The target was an IrrE N-terminal-like domain-containing protein, represented by this sequence: MDIKLKVLNLIVKYGTKNPFKLAKKLNIEVLIEDLGEVRGLFKRVLRRKFIFINSKLNEFDKMLVCCHELGHAILHSSSEHQFLIDNTSLLRRSRLEDEANLFASYLLIPDDEVFEECEFRETETNFLMLEEIKRLRG

The starting binder was a 63-residue minibinder: MSRYRRLIRRLARRQFRAAARQIRANGLPDSDIARLENIYLRMIERYYGEDNFEELLEELERQ

Structure prediction before any mutation:
């Protein structure tokens, strides 16, 4: 699966990298709710797709979560078990989570050379796992 | 409680079964599980109704 190509095709098709605008153009409902300690989640019910983002997150983290959940909506729409908890030690390292993080990284910083030089605060990289994403891109 | 209401409550519990295990395993309160289930219930009621009963029943059975 070429995730970089999928992201580039979405950006070209819809003319935006903004994950909230992409969700709207893809008919994915984005709901901002108090999720407790959960940062975000993706659910599909019948033919509708829903992204939930924790209202307690700052604006940058809401955008990160939106990018990550959009990755699940595009790459894993038949999967029912995607789920994020706001704690780095709680993140499960799985193929599906790695793919969603890679997807999110390409939306945020599509240029590989720029991404390699990036440093994120630990809270901003919880979904991305920066060192792992650098390896997965390479 | 209506058949519809019972169905969507069962669907919510099924949808968050793995999340509930993870929340409990990390020492977070059961109220966080209930919160997610209630948000899901409100979403279902916003976008679906009793005329979706058979479709939602099929959804529950797939899980």

The site centered on target strands bearing nonpolar L31, L41, V45, F50 and F52 among charged E29, E33, K43 and R48. Beside them lay an acidic target loop, D34 to V38. The binder's second helix lay across this surface, flanked by its first and third. All structures and binding effects described here were predicted, and none was measured.

The N52→L variant was predicted to have far lower affinity than the starting design. Binder N52 sat in a loop without lasting target contact, and with leucine there the complex could not be placed reliably. Asparagine often supports turns, so the swap may have disturbed the binder's own shape.

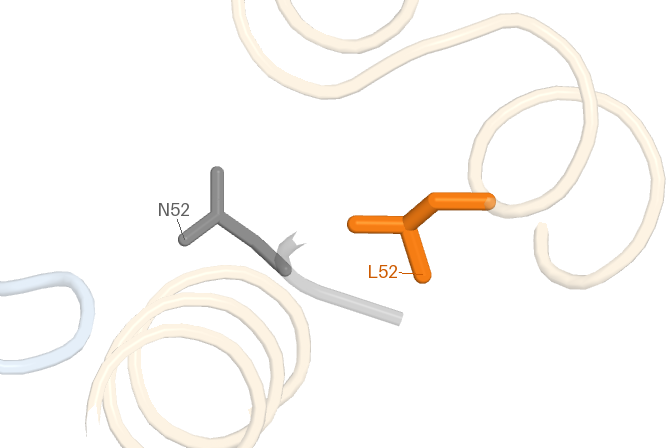
Binder N52→L is overlaid on the earlier pose, old side chain gray and new orange, with no target residue (blue in close-ups) near enough to draw. Here and below, any dashes link polar atoms that lie close in one sampled model; the text goes by what most predictions agree on, which may be fewer bonds.

The swap D32→T, in the second helix, improved predicted binding. Aspartate had only grazed target G36 and E37, whereas threonine hydrogen-bonded to E37; binder Y40 also settled against target K43. A neutral hydroxyl probably suited this acidic loop better than another negative charge. The variant became the running best.

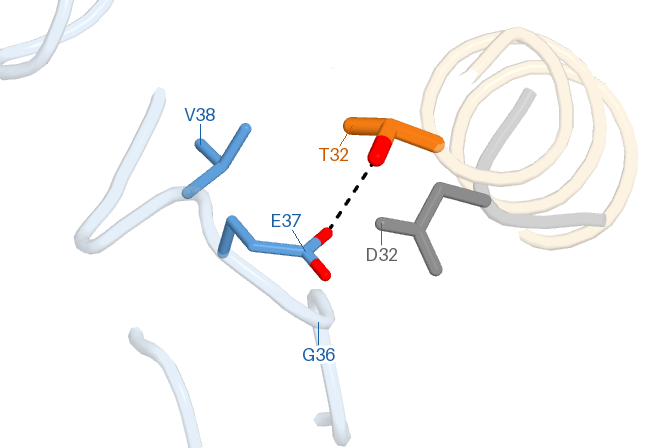
Binder D32→T is shown with target G36, E37 and V38.

According to the structural model, Y48→E greatly decreased binding. From the loop after the second helix, tyrosine had hydrogen-bonded to the backbone of target V45 and rested against V45, L46, R48 and F50. Glutamate kept none of this, and the binder shifted. A carboxylate was evidently a poor substitute for a ring on this largely nonpolar patch.

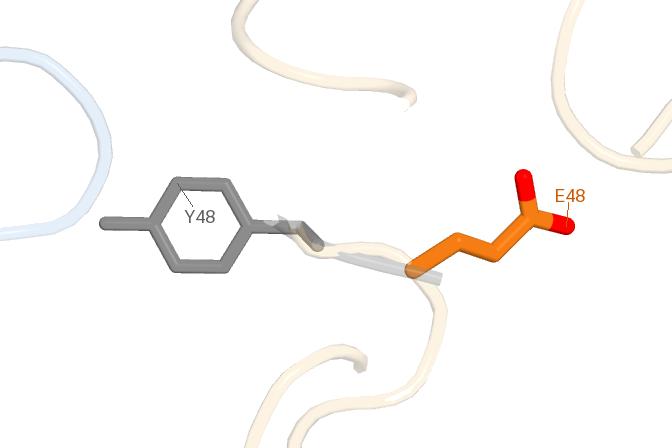
Binder Y48→E is shown with the old binder overlaid on the new pose and no target residue in range.

Relative to the running best, E55→W seemed to strongly disfavor the modelled complex. Glutamate in the third helix had lain against target L46, but tryptophan left no dependable binding arrangement. Its bulk may have been hard to accommodate, although there were no reliable new contacts to confirm this.

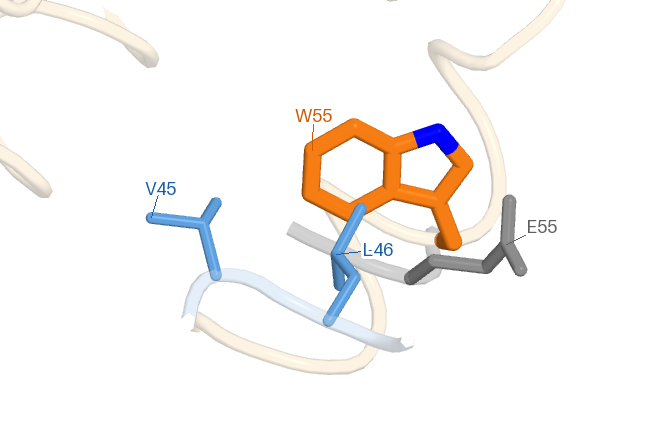
Binder E55→W is shown with target V45 and L46.

All told, the I39→A variant was predicted to bind more strongly. Isoleucine in the second helix had touched target E33, L35 and F52, and alanine retained E33 and F52. Binder T32 gained a hydrogen bond to the backbone of target E37, while binder R35 left target G36. The smaller side chain perhaps let the helix seat more comfortably. The running best now carried D32→T + I39→A.

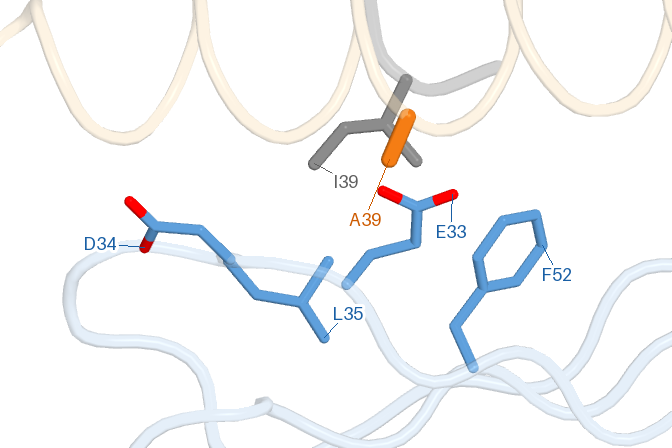
Binder I39→A is shown with target E33, D34, L35 and F52.

The Q22→E variant was about neutral for computed affinity and was not kept. Glutamine in the first helix had only brushed target D86, T88 and L91, and glutamate brushed L91 alone. Such a marginal position probably gave the new charge little to act on.

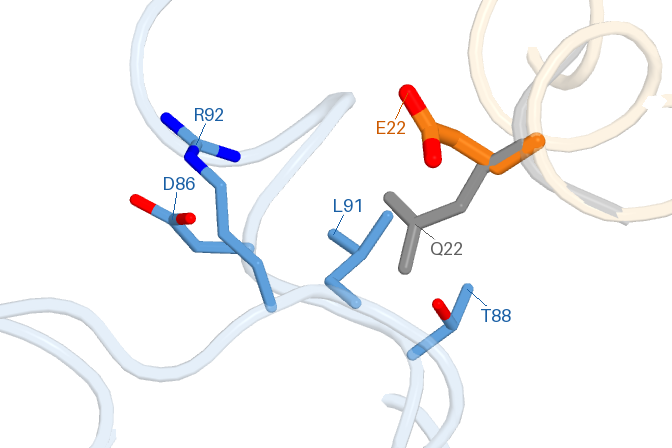
Binder Q22→E is shown with target D86, T88, L91 and R92.

With N26→D, near the end of the first helix, predicted binding declined. Asparagine had rested on target L91, whereas aspartate met L90. A charged group may have been less welcome than a neutral amide beside these leucines.

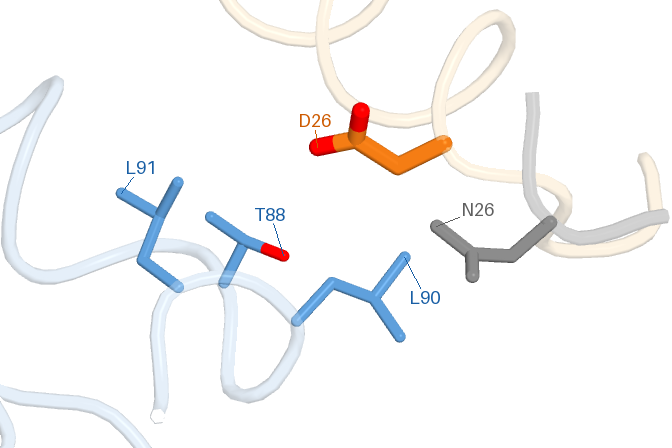
Binder N26→D is shown with target T88, L90 and L91.

In the structural model, Y47→L sharply decreased binding. This second-helix tyrosine had hydrogen-bonded to target E29 and lain against E29, L31 and F50. Leucine reached target R48 and F50 in a shifted pose, and binder Y48 lost its bond to the target V45 backbone. Nonpolar character alone apparently could not replace the ring's reach and its hydroxyl.

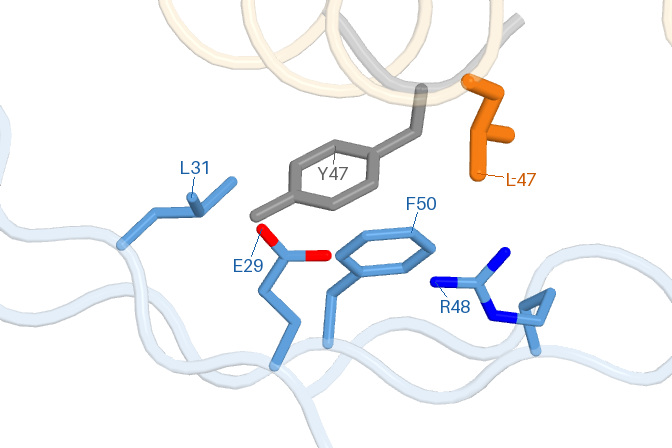
Binder Y47→L is shown with target E29, L31, R48 and F50.

Relative to the running best, Q22→D seemed to leave predicted complex formation unaffected. Aspartate traded faint contacts with target D86, T88 and L91 for an equally faint one with F83. Little appeared to be gained or lost, and glutamine stayed.

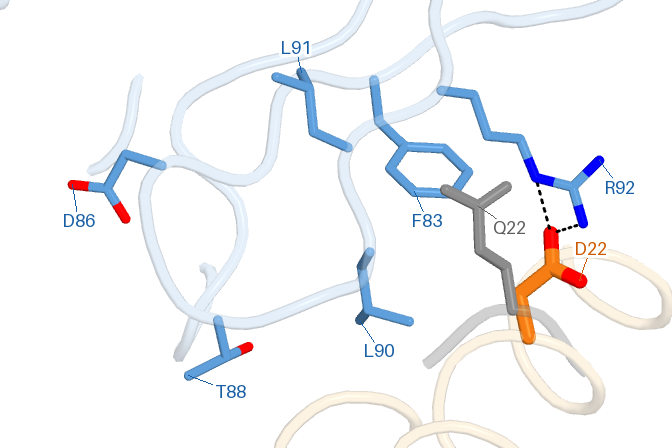
Binder Q22→D is shown with target F83, D86, T88 and L90 to R92.

Overall, the Q22→N variant was expected to bind more weakly. Asparagine made no lasting contact, binder Q15 lost its hydrogen bonds to target K43, and binder F16 left target L41. New third-helix contacts, including a salt bridge from binder E55 to target R47, did not compensate. Since the equally short aspartate was tolerated, length alone did not explain the decline.

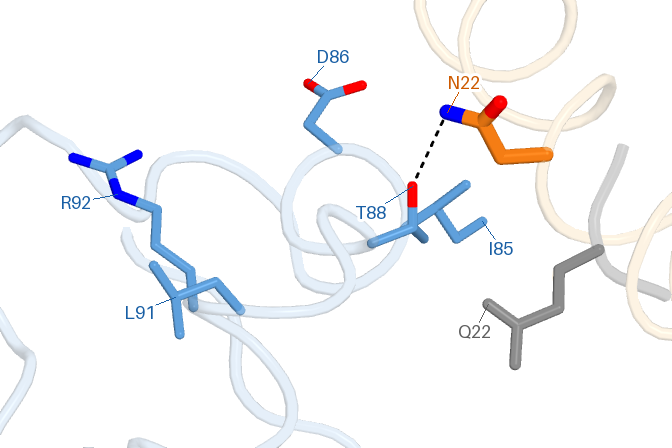
Binder Q22→N is shown with target I85, D86, T88, L91 and R92.

The E59→W variant had roughly unchanged predicted affinity and was set aside. Glutamate in the third helix had skimmed target R44 and L46. Tryptophan pressed against target V45, L46 and E80 and hydrogen-bonded to E80. The binder's first helix gained contact with target F83 but lost its bonds to K43 and its contact with L41, so gains and losses may have cancelled.

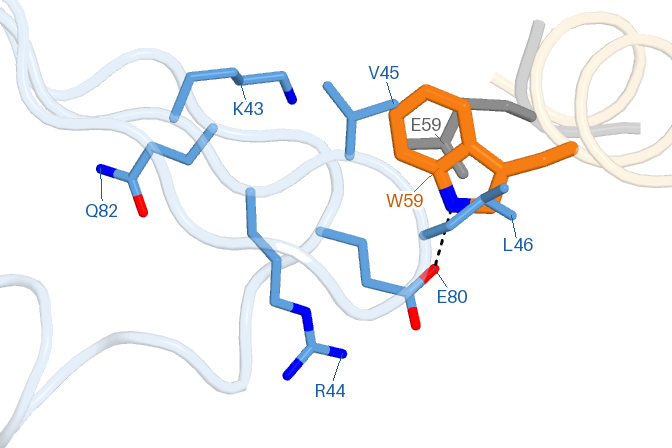
Binder E59→W is shown with target K43 to L46, E80 and Q82.

The swap R35→K, in the second helix, brought essentially no change in computed binding. Like arginine, lysine lay against target D34 and L35 and formed a salt bridge with D34, suggesting that either positive side chain served. It also approached the like charge of target K56, while the binder gained contacts with target F83 and G36. Arginine was retained.

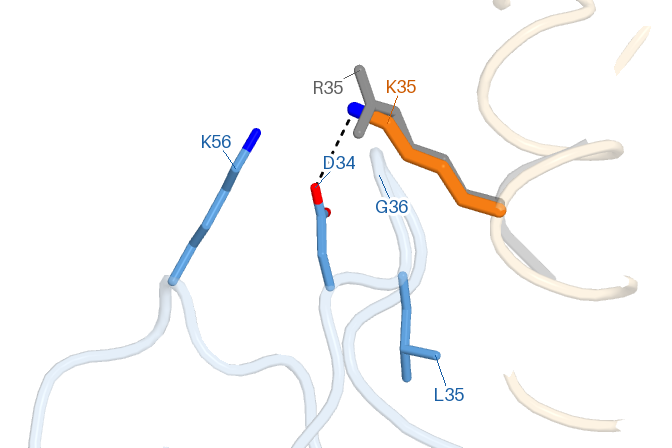
Binder R35→K is shown with target D34, L35, G36 and K56.

According to the model, Q15→E left binding about the same. This first-helix glutamine had hydrogen-bonded to target K43, in part through backbone atoms. Glutamate instead leaned on K43 and formed a salt bridge with it. One polar attraction plausibly replaced another, and the swap was not adopted.

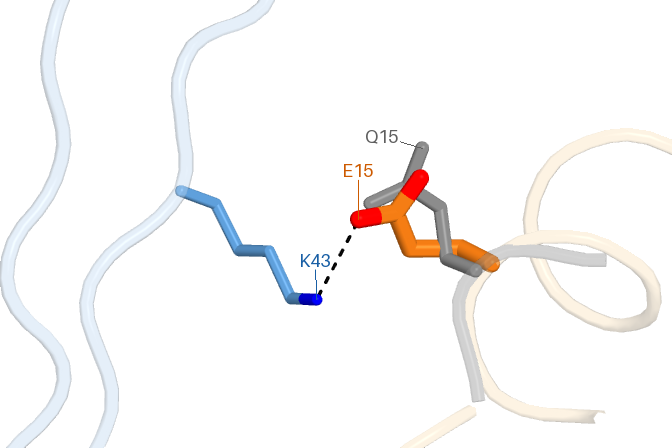
Binder Q15→E is shown with target K43.

Compared with the running best, A19→N appeared to disfavor the predicted complex severely. Alanine in the first helix had just reached target D86, while asparagine found no stable partner. Binder Q15 lost its bonds to target K43, and binder F16 left target L41. The larger polar group may have unsettled the helix, though the same losses had been tolerated with E59→W.

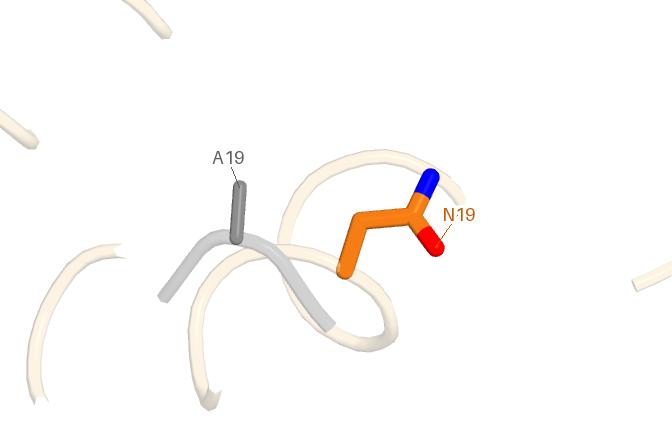
Binder A19→N is shown with the old binder overlaid on the new pose and no target residue in range.

On balance, the N26→I variant was predicted to bind more weakly. Isoleucine met target R92 instead of L91, and the binder shifted, gaining target F83 and V38 but losing L41 and the K43 hydrogen bonds. Both replacements at binder position 26 gave up target L91, suggesting that asparagine fitted there in a way neither could copy.

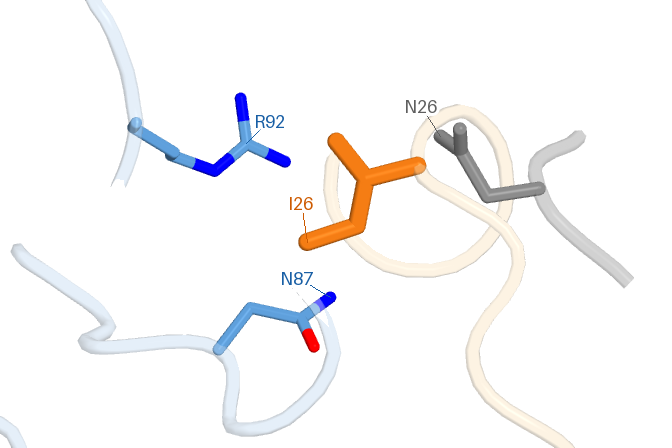
Binder N26→I is shown with target N87 and R92, the old binder overlaid on the new pose.

The E59→M variant was approximately affinity-neutral in the prediction and was not carried forward. Methionine exchanged glancing contacts with target R44 and L46 for packing against V45, and binder E55 gained a salt bridge to target R47. As with tryptophan, extra contact here brought no clear benefit.

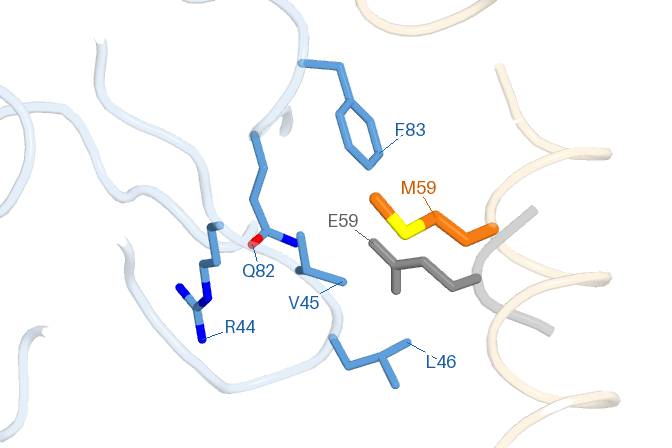
Binder E59→M is shown with target R44, V45, L46, Q82 and F83.

The swap I23→H, in the first helix, produced a steep decline in predicted binding. Neither side chain consistently touched the target, yet the helix lost its hold on target L41 and its bonds to K43. Direct contacts did not explain the result; isoleucine may have supported the binder's own packing.

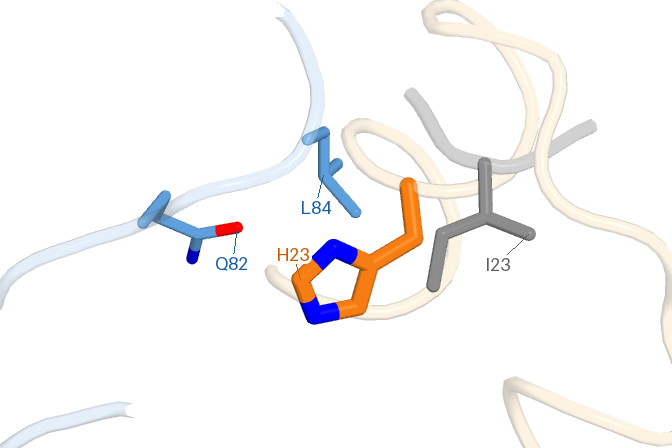
Binder I23→H is shown with target Q82 and L84, the old binder overlaid on the new pose.

The structural model indicated that I44→K greatly decreased binding. Isoleucine in the second helix had nestled against target V45, which lysine scarcely reached, and binder Y40 lost contact with target K43. A flexible, charged side chain was probably a poor match for the nonpolar valine.

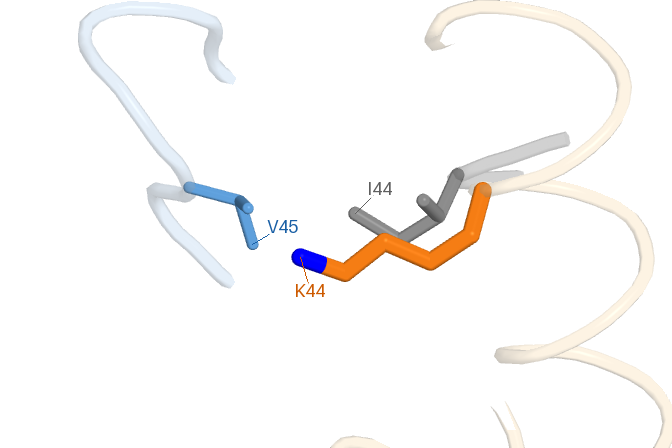
Binder I44→K is shown with target V45.

Relative to the running best, Y48→V seemed to heavily disfavor the computed complex. Valine lost both the backbone bond to target V45 and the packing against V45, L46, R48 and F50. The binder moved, and a new salt bridge from its R46 to target E29 did not compensate. With both glutamate and valine faring badly, the position apparently depended on tyrosine's broad ring, its hydroxyl, or both.

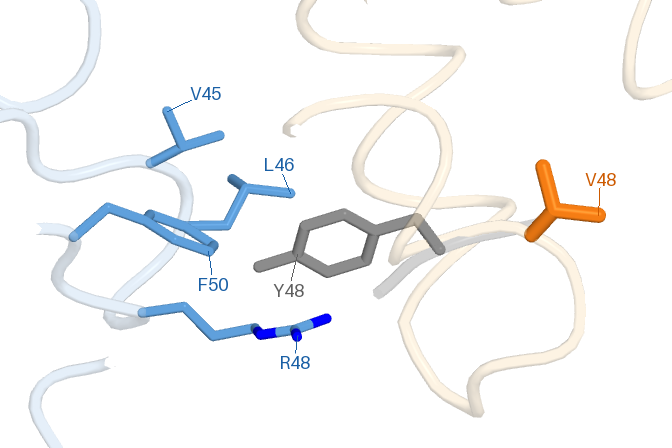
Binder Y48→V is shown with target V45, L46, R48 and F50.

The best design overall carried D32→T + I39→A, had a confidently modelled interface, and was predicted to bind far better than the start: MSRYRRLIRRLARRQFRAAARQIRANGLPDSTIARLENAYLRMIERYYGEDNFEELLEELERQ

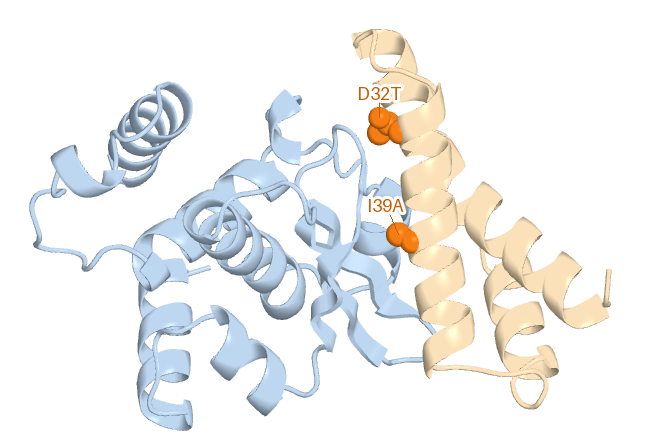
The whole final complex is shown with the target pale blue, the binder pale orange and the side chains that differ from the start as orange spheres.

Against this target, the predictions favored a binder anchored by its second helix and the following loop. They preferred tyrosines at binder positions 47 and 48, covering the surface around target F50 while hydrogen-bonding to target E29 and the V45 backbone, and a nonpolar side chain at binder position 44 against target V45. Binder F16, L36, Y40 and M43 added packing, and binder R42 paired with target E33, but these were never varied. Near the acidic loop, the predictions favored neutral, hydrogen-bonding threonine at binder position 32 and small alanine at 39, and accepted arginine or lysine at 35 opposite target D34.

Binder position 15 tolerated glutamate, 22 either acid but not asparagine, and 59 large nonpolar groups, all without predicted gain. The predictions argued against shrinking the two anchoring tyrosines, placing charge beside target V45, or putting tryptophan at binder position 55. They also favored keeping binder N26, along with A19, I23 and N52, where swaps were very costly despite little or no direct contact with the target.